Student: Which surface of the target does this binder cover?

Tutor: The target is an acetyltransferase, N-acetylglutamate synthase from Eubacteriales. The 66-residue minibinder runs a short strand between two target strands, and its helices cover neighbouring loops and a largely hydrophobic helical patch. Every structure and outcome here is computed, with nothing measured in a lab.

Student: These are the sequences.

Target: MKISVIRTTRTGLKILLRPVEETDKLLVKDFLNNLSVESLRYRFLSLLNNMLDDFLSKFFIFNFNLEIKILVLIERNKKEELVGIGQFHIDSDDSLAEVALVVSDNYQNKGIGRELLTYMMQLAINRGLKGFEGIVLTNNRSILHICATMGFGTFEKTLRSHGVYELKMYF

Starting binder: MFKIGEMILPKHDPKAYFLIEIMAYYNAIKENPDSLSPELEAEARKLLEDNGGDFEDFIEFIKAQQ

Predicted structure:
């Protein structure tokens, strides 16, 4: 069964959260392209673009026993705009699910990340999972604030390398 | 340019780990371009080499963003 919900963020933005579908490939491709800078003048950017292409190809391999993938959309001028994506994996019996999310640059600090993480948490709880784990930049004030204020039973952050935290969020 | 903000990456994906670590080095170098320590350079160079990149390409990109 496909589950979708409409939420209003803390800033008053009305968003739709729904599972990804195979017909969303161009929508997600366009979203990812807006996150990257394509320029052949800088060979470093070619490396990053290859990684984004690899992410896209893996994102559309559907195994609902291993992964849940969620899109966040807004309506603008009667057209849906993709403003965020999230996913979590179920790949161990220790009950922590790997989580990932990204919100569009143009929609930062509007409550989207909090609503997305909340929705994914509800789905993960319903599947019997006990928490999320992931990595963030140590200066990622937005995500650290969201995690600290979402009411997790336990929220832990551990410095893993230069400028990177590992997060564990127990429900 | 990739944005720091509402983003969490998966910890067991080696490419996600490379991405977030290189973003951390980018931020550190951009905030303090004249304080590139030998240790920071060695770490970033190894990270890039292990993932098919080149440190000089990375530095060229950073300088272009200033």
């Amino acid at each position: 069964m496909k589950i979708s919900v409409i939420r209003t963020t803390r800033t008053g933005l009305k968003i739709l959260l729904r599972p990804v579908e195979e017909t969303d490939k161009l929508l997600v491709k366009d979203f990812l392209n807006n996150l990257s800078v394509e320029s052949l003048r800088y060979r470093f950017l070619s490396l990053l673009n290859n990684m984004l292409d690899d992410f896209l190809s893996k994102f559309f391999i559907f195994n609902f026993n291993l992964e849940i993938k969620i899109l966040v959309l807004i309506e603008r001028n009667k057209k849906e705009e993709l403003v965020g994506i999230g996913q979590f994996h179920i790949d161990s019996d220790d009950s922590l699910a790997e989580v990932a999310l990204v919100v569009s640059d143009n929609y930062q600090n509007k409550g989207i990340g909090r609503e997305l993480l909340t929705y994914m948490m509800q789905l993960a709880i319903n599947r019997g999972l006990k928490g999320f784990e992931g990595i963030v930049l140590t200066n990622n004030r937005s995500i650290l604030h969201i995690c600290a204020t979402m009411g997790f039973g336990t929220f832990e952050k551990t410095l893993r390398s230069h400028g990177v935290y590992e997060l564990k969020m127990y429900f | 340019m990739f944005k720091i903000g509402e983003m969490i990456l998966p910890k067991h994906d080696p490419k996600a780990y490379f991405l977030i670590e290189i973003m951390a080095y980018y931020n550190a170098i951009k905030e303090n371009p004249d304080s590139l320590s030998p240790e920071l350079e060695a770490e970033a160079r190894k990270l890039l080499e292990d993932n098919g990149g080149d440190f000089e390409d990375f530095i060229e990109f950073i300088k272009a963003q200033q």

The binder's Leu9, in its strand, packs against target Ile135 and shares a backbone hydrogen bond with it. What does L9R do to the interaction?

Tutor: It is predicted to loosen it greatly, and the model cannot place the binder reliably. A long, charged side chain probably suits this hydrophobic spot poorly. The starting design remains the current lead.

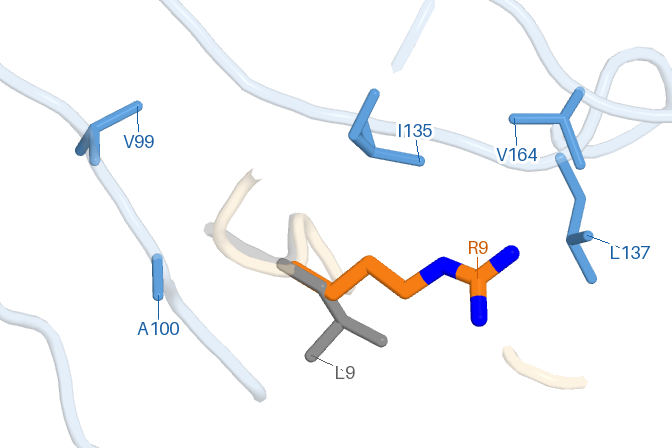
L9R near target Ile135 and Leu137, with the old side chain gray, the new one orange and target residues blue. Dashes in these pictures mark polar contacts in a single prediction; a bond that most other predictions lack is treated as absent in the text.

Student: Phe58, in the binder's third helix, rests on target Phe44. Would the F58R variant bind more weakly or more strongly?

Tutor: More weakly, by the prediction, so it is dropped. There is no dependable pose to inspect, but repulsion from the target's nearby Arg43 is plausible.

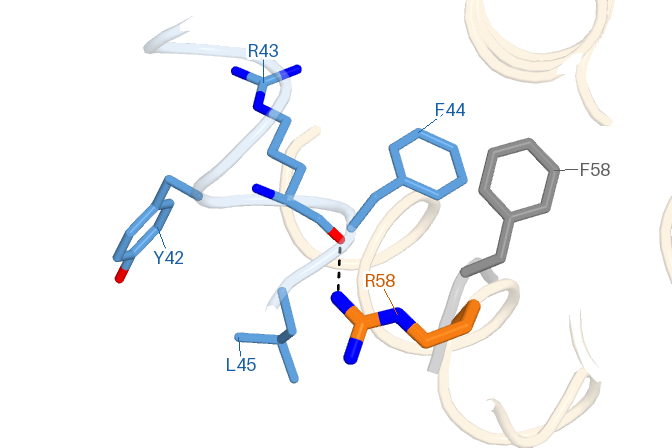
F58R with target Arg43 and Phe44.

Student: Glu31 sits in a binder loop without steady target contact. Is E31Q worth keeping?

Tutor: Not especially; predicted binding barely changes. Gln31 makes no lasting contact either, which probably explains why the charge matters little.

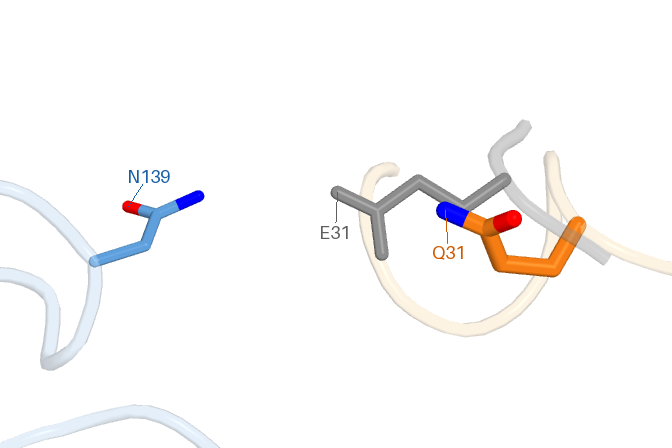
E31Q with target Asn139.

Student: In the binder's loops, Phe2 packs against target Leu48 and Gly52 just grazes target Leu47. Does F2M/G52F improve complementarity?

Tutor: No, modelled binding worsens. Phe52 reaches target Phe44 and Leu47, but Met2 finds no steady partner, and binder Phe61 loses target Tyr42 and Leu45. The added bulk may displace existing packing, though either mutation could be responsible.

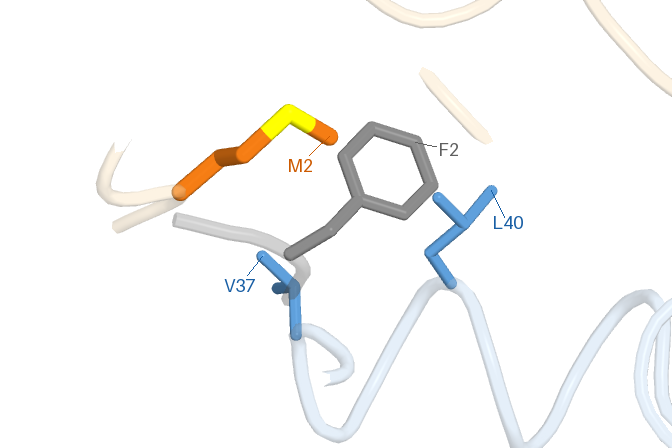
F2M near target Val37 and Leu40, with the old binder laid onto the new pose.

Student: Binder Lys3 touches target Asp105, and Phe58 lies on target Phe44. What does K3E/F58E do?

Tutor: Nothing notable; the predicted interaction holds and the current lead stays. Glu3 loses its contact, while Glu58 still touches Phe44 and forms a salt bridge with target Arg43. That pairing may offset the lost ring, and it fits the idea that arginine was repelled here.

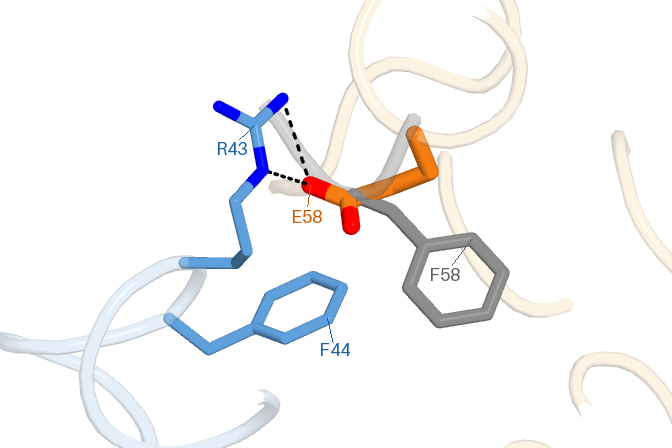
F58E with target Arg43 and Phe44.

Student: Would F2W/L9T bind more weakly or more strongly? It replaces the binder residues on target Leu48 and Ile135.

Tutor: More weakly, most likely, and the computed pose is uncertain. Threonine offers Ile135 less hydrophobic surface and tryptophan may be too bulky, but their effects cannot be separated.

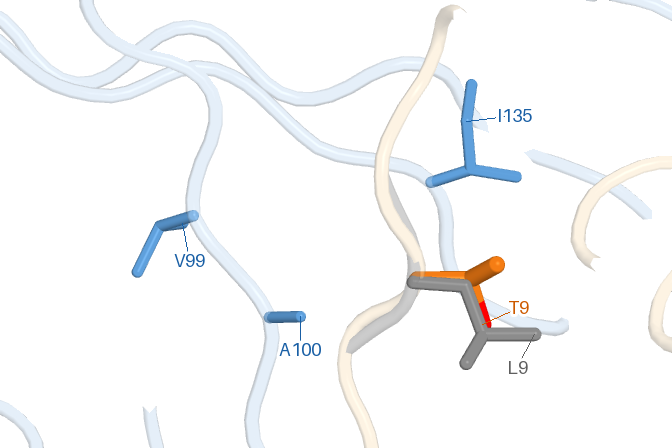
L9T with target Val99, Ala100 and Ile135.

Student: Glu6, in the binder's strand, pairs with the backbone of target Val103, touches Gln108 and Ile146, and hydrogen-bonds to the backbone of Asn109 and Gly113. Phe58 covers target Phe44. Is E6Q/F58G worth adopting?

Tutor: No, predicted binding declines, and no reliable pose emerges. Backbone NH groups generally hold a carboxylate better than a neutral amide, while glycine removes packing and tends to destabilize helices. Either could contribute.

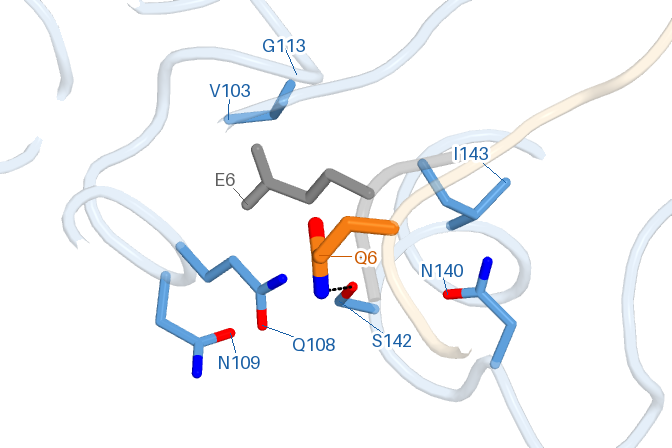
E6Q with target Val103, Asn109 and Gly113.

Student: Does E6Y/L9F improve the fit where the binder's Glu6 meets that target backbone and Leu9 meets Ile135?

Tutor: No, computed binding worsens. Both keep their strand pairing, and Phe9 still packs on Ile135. Tyr6 reaches target Ser142 and Ile143 and hydrogen-bonds to Asn109, but lacks glutamate's pair of bonds to the Asn109 and Gly113 backbone. That loss is a plausible cause, though Phe9 may share the blame.

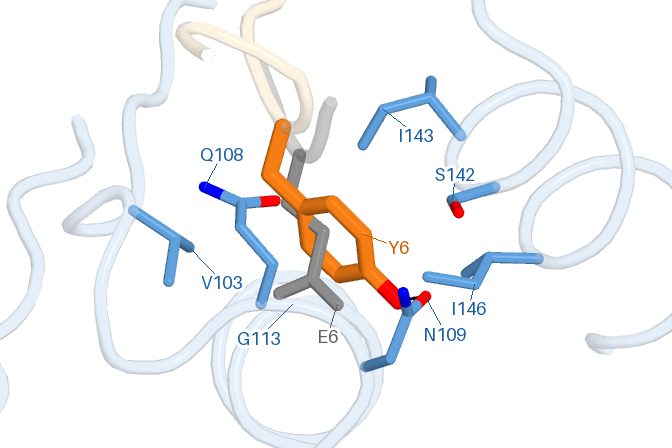
E6Y with target Asn109, Gly113, Ser142 and Ile143.

Student: Gly5, just before the binder's strand, hydrogen-bonds through its backbone to target Asn140. What does G5K do?

Tutor: It tightens the predicted interaction, and this variant becomes the current lead. Lys5 keeps that bond and adds one from its backbone to target Gln108. No salt bridge appears, so the benefit may come from steadying a flexible loop.

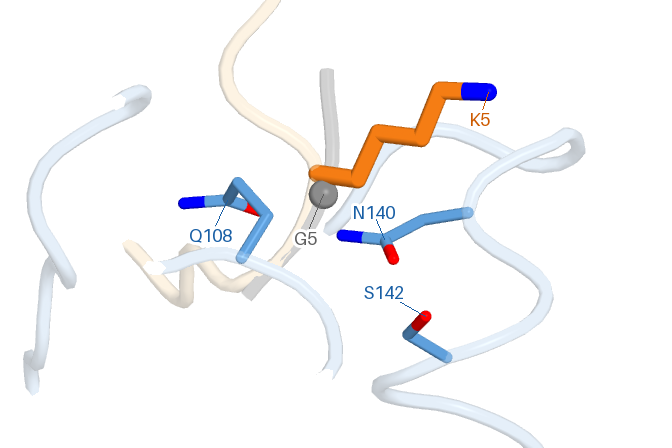
G5K with target Gln108, Asn140 and Ser142.

Student: The binder's loop residue His12 hydrogen-bonds to target Glu98, and Phe18, in its first helix, now touches target Leu47 and Leu48. Is H12N/F18V weaker or stronger?

Tutor: Stronger, the model suggests, so both mutations join the current lead. Asn12 preserves the bonds to Glu98, and Val18 packs against target Leu45 and Leu48. The smaller side chains may let the binder settle better, but neither earns the credit alone.

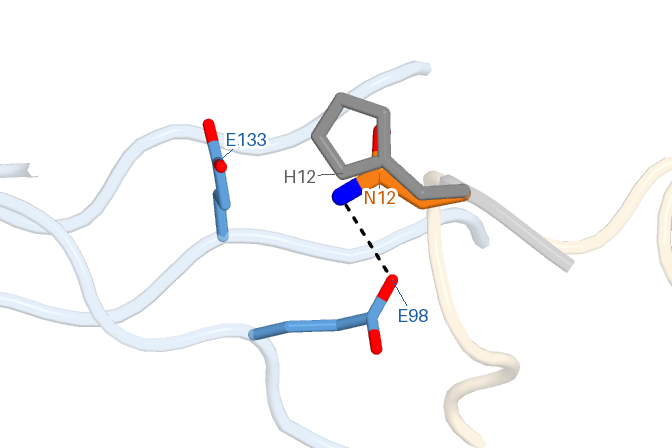
H12N with target Glu98 and Glu133.

Student: Binder Glu6 still holds the target's Asn109 and Gly113 backbone, and Ile20, in the first helix, packs against target Ile135, Val136, Leu137 and Val164. Is E6K/I20A worth keeping?

Tutor: No, predicted binding falls sharply. Lys6 hydrogen-bonds to target Ser142 instead, and Ala20 retains only Val164. The variant probably suffers both from a positive charge at a site suited to a carboxylate and from lost hydrophobic packing.

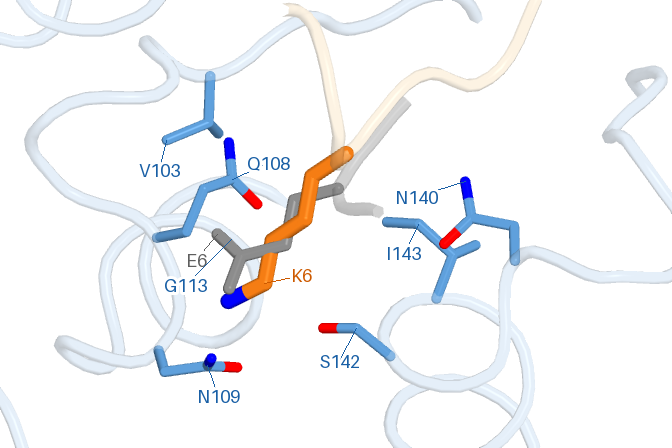
E6K with target Asn109, Gly113 and Ser142.

Student: In the binder's first helix, Tyr17 leans on target Ile135 and Tyr25 on target His162. Does Y17I/Y25R improve complementarity?

Tutor: Yes, modelled binding improves, and both are carried forward. Ile17 only brushes Ile135 and target Arg160, while Arg25 hydrogen-bonds to the His162 backbone. Binder Met1 also gains a backbone bond with target Leu35. These bonds may explain the gain, though the two mutations are not separated.

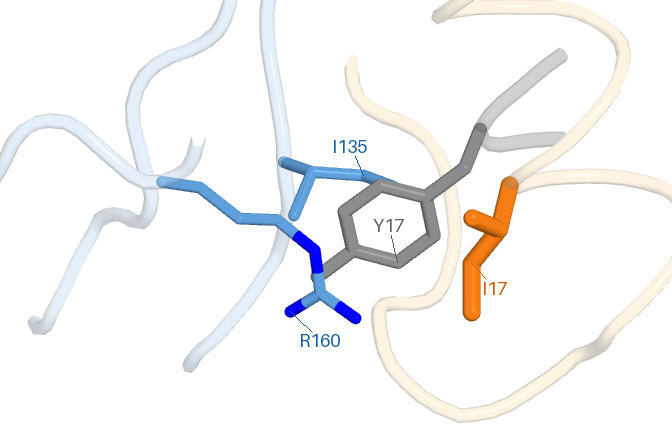
Y17I with target Ile135 and Arg160.

Student: The binder's Ile4 touches target Leu35 and Val102. Its strand residue Ile8 pairs with target Leu101 and packs among Val99, Gly134, Val136 and Ile143. What does I4V/I8T do?

Tutor: It loosens the predicted interaction greatly. Val4 makes only glancing contacts. Thr8 keeps the strand pairing and adds a bond to the Leu101 backbone, but packs only against Val136 and Ile143. A smaller, polar residue probably underfills this hydrophobic pocket, and the change at position 4 may add to the cost.

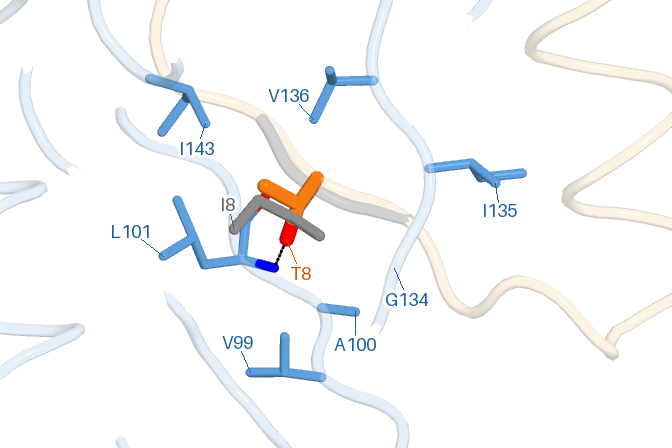
I8T with target Val99, Leu101, Val136 and Ile143.

Student: Ala64, near the end of the binder's third helix, scarcely reaches target Tyr42. Would A64V be weaker or stronger?

Tutor: Probably neither; the predictions are roughly equal, and the current lead stands. Val64 also just skims Tyr42, so this position seems peripheral.

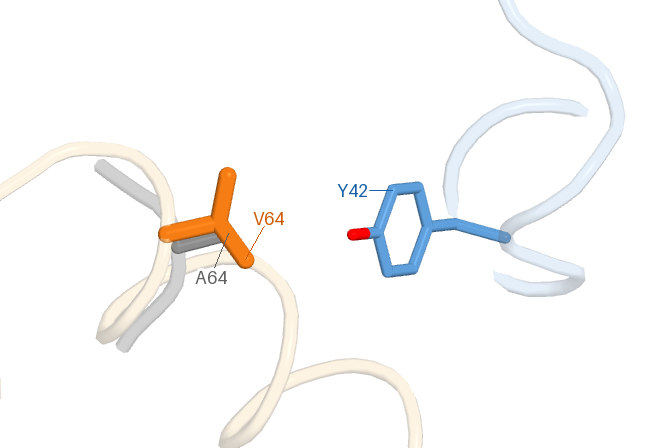
A64V with target Tyr42.

Student: Binder Ile8 fills that pocket, and Phe61, in the third helix, packs against target Tyr42, Phe44 and Leu45. Is I8T/F61Q worth adopting?

Tutor: No, expected binding drops steeply. Thr8 again loses much of its packing, and Gln61 loses Leu45. Two large declines sharing I8T cast suspicion on it, although it never appears alone.

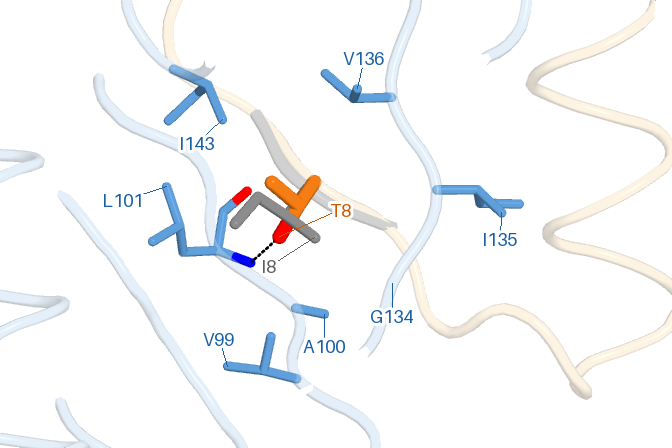
I8T with target Leu101, Gly134, Val136 and Ile143.

Student: Binder Glu6 bonds to the target's Asn109 and Gly113 backbone, and Glu21, in the first helix, to target Ser161. Does E6D/E21A improve the fit?

Tutor: No, predicted binding is far worse, with no trustworthy pose. Aspartate keeps the charge but may be too short to reach, and alanine cannot make the side-chain bond to Ser161. Either loss could matter.

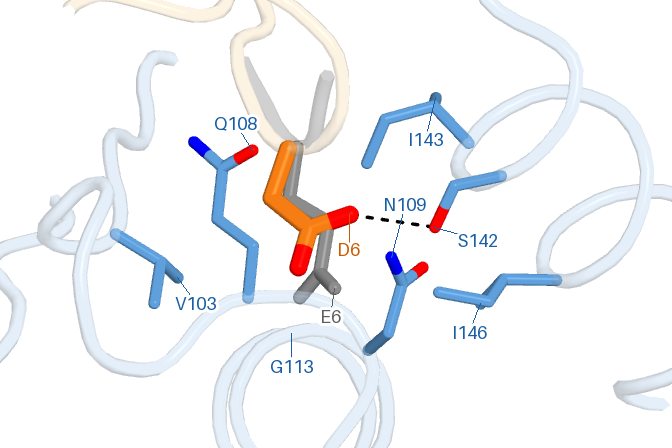
E6D with target Val103, Asn109 and Gly113.

Student: Which design comes out best overall?

Tutor: The one carrying G5K/H12N/Y17I/F18V/Y25R. It is predicted to bind far better than the start, with a confidently modelled interface.

Final binder: MFKIKEMILPKNDPKAIVLIEIMARYNAIKENPDSLSPELEAEARKLLEDNGGDFEDFIEFIKAQQ

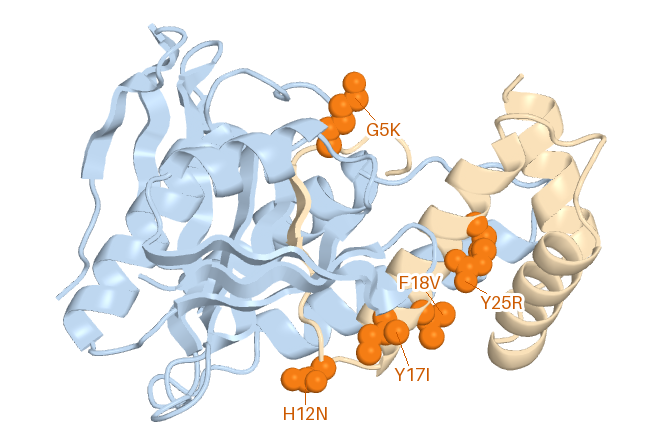
The whole final complex, with the target pale blue, the binder pale orange and side chains that differ from the start as orange spheres.

Student: So what does this target want from a binder?

Tutor: The predictions favor a strand paired with target Val103, Leu101 and Ile135. On that strand they favor Glu6, with the charge and reach to bind the Asn109 and Gly113 backbone, Ile8 in the hydrophobic pocket, and Leu9 against Ile135. Ile20 and Phe61 supply further hydrophobic packing. Most of this evidence comes from paired mutations, so individual contributions remain inferences.

Around that core, they favor lysine over glycine at binder position 5, Asn12 together with Val18, and Ile17 together with Arg25. Positions 31 and 64 tolerate the modest changes tried. The predictions argue against arginine at 9 or 58 and, less directly, against replacing Glu6 or putting smaller or polar side chains at 8, 20 and 61.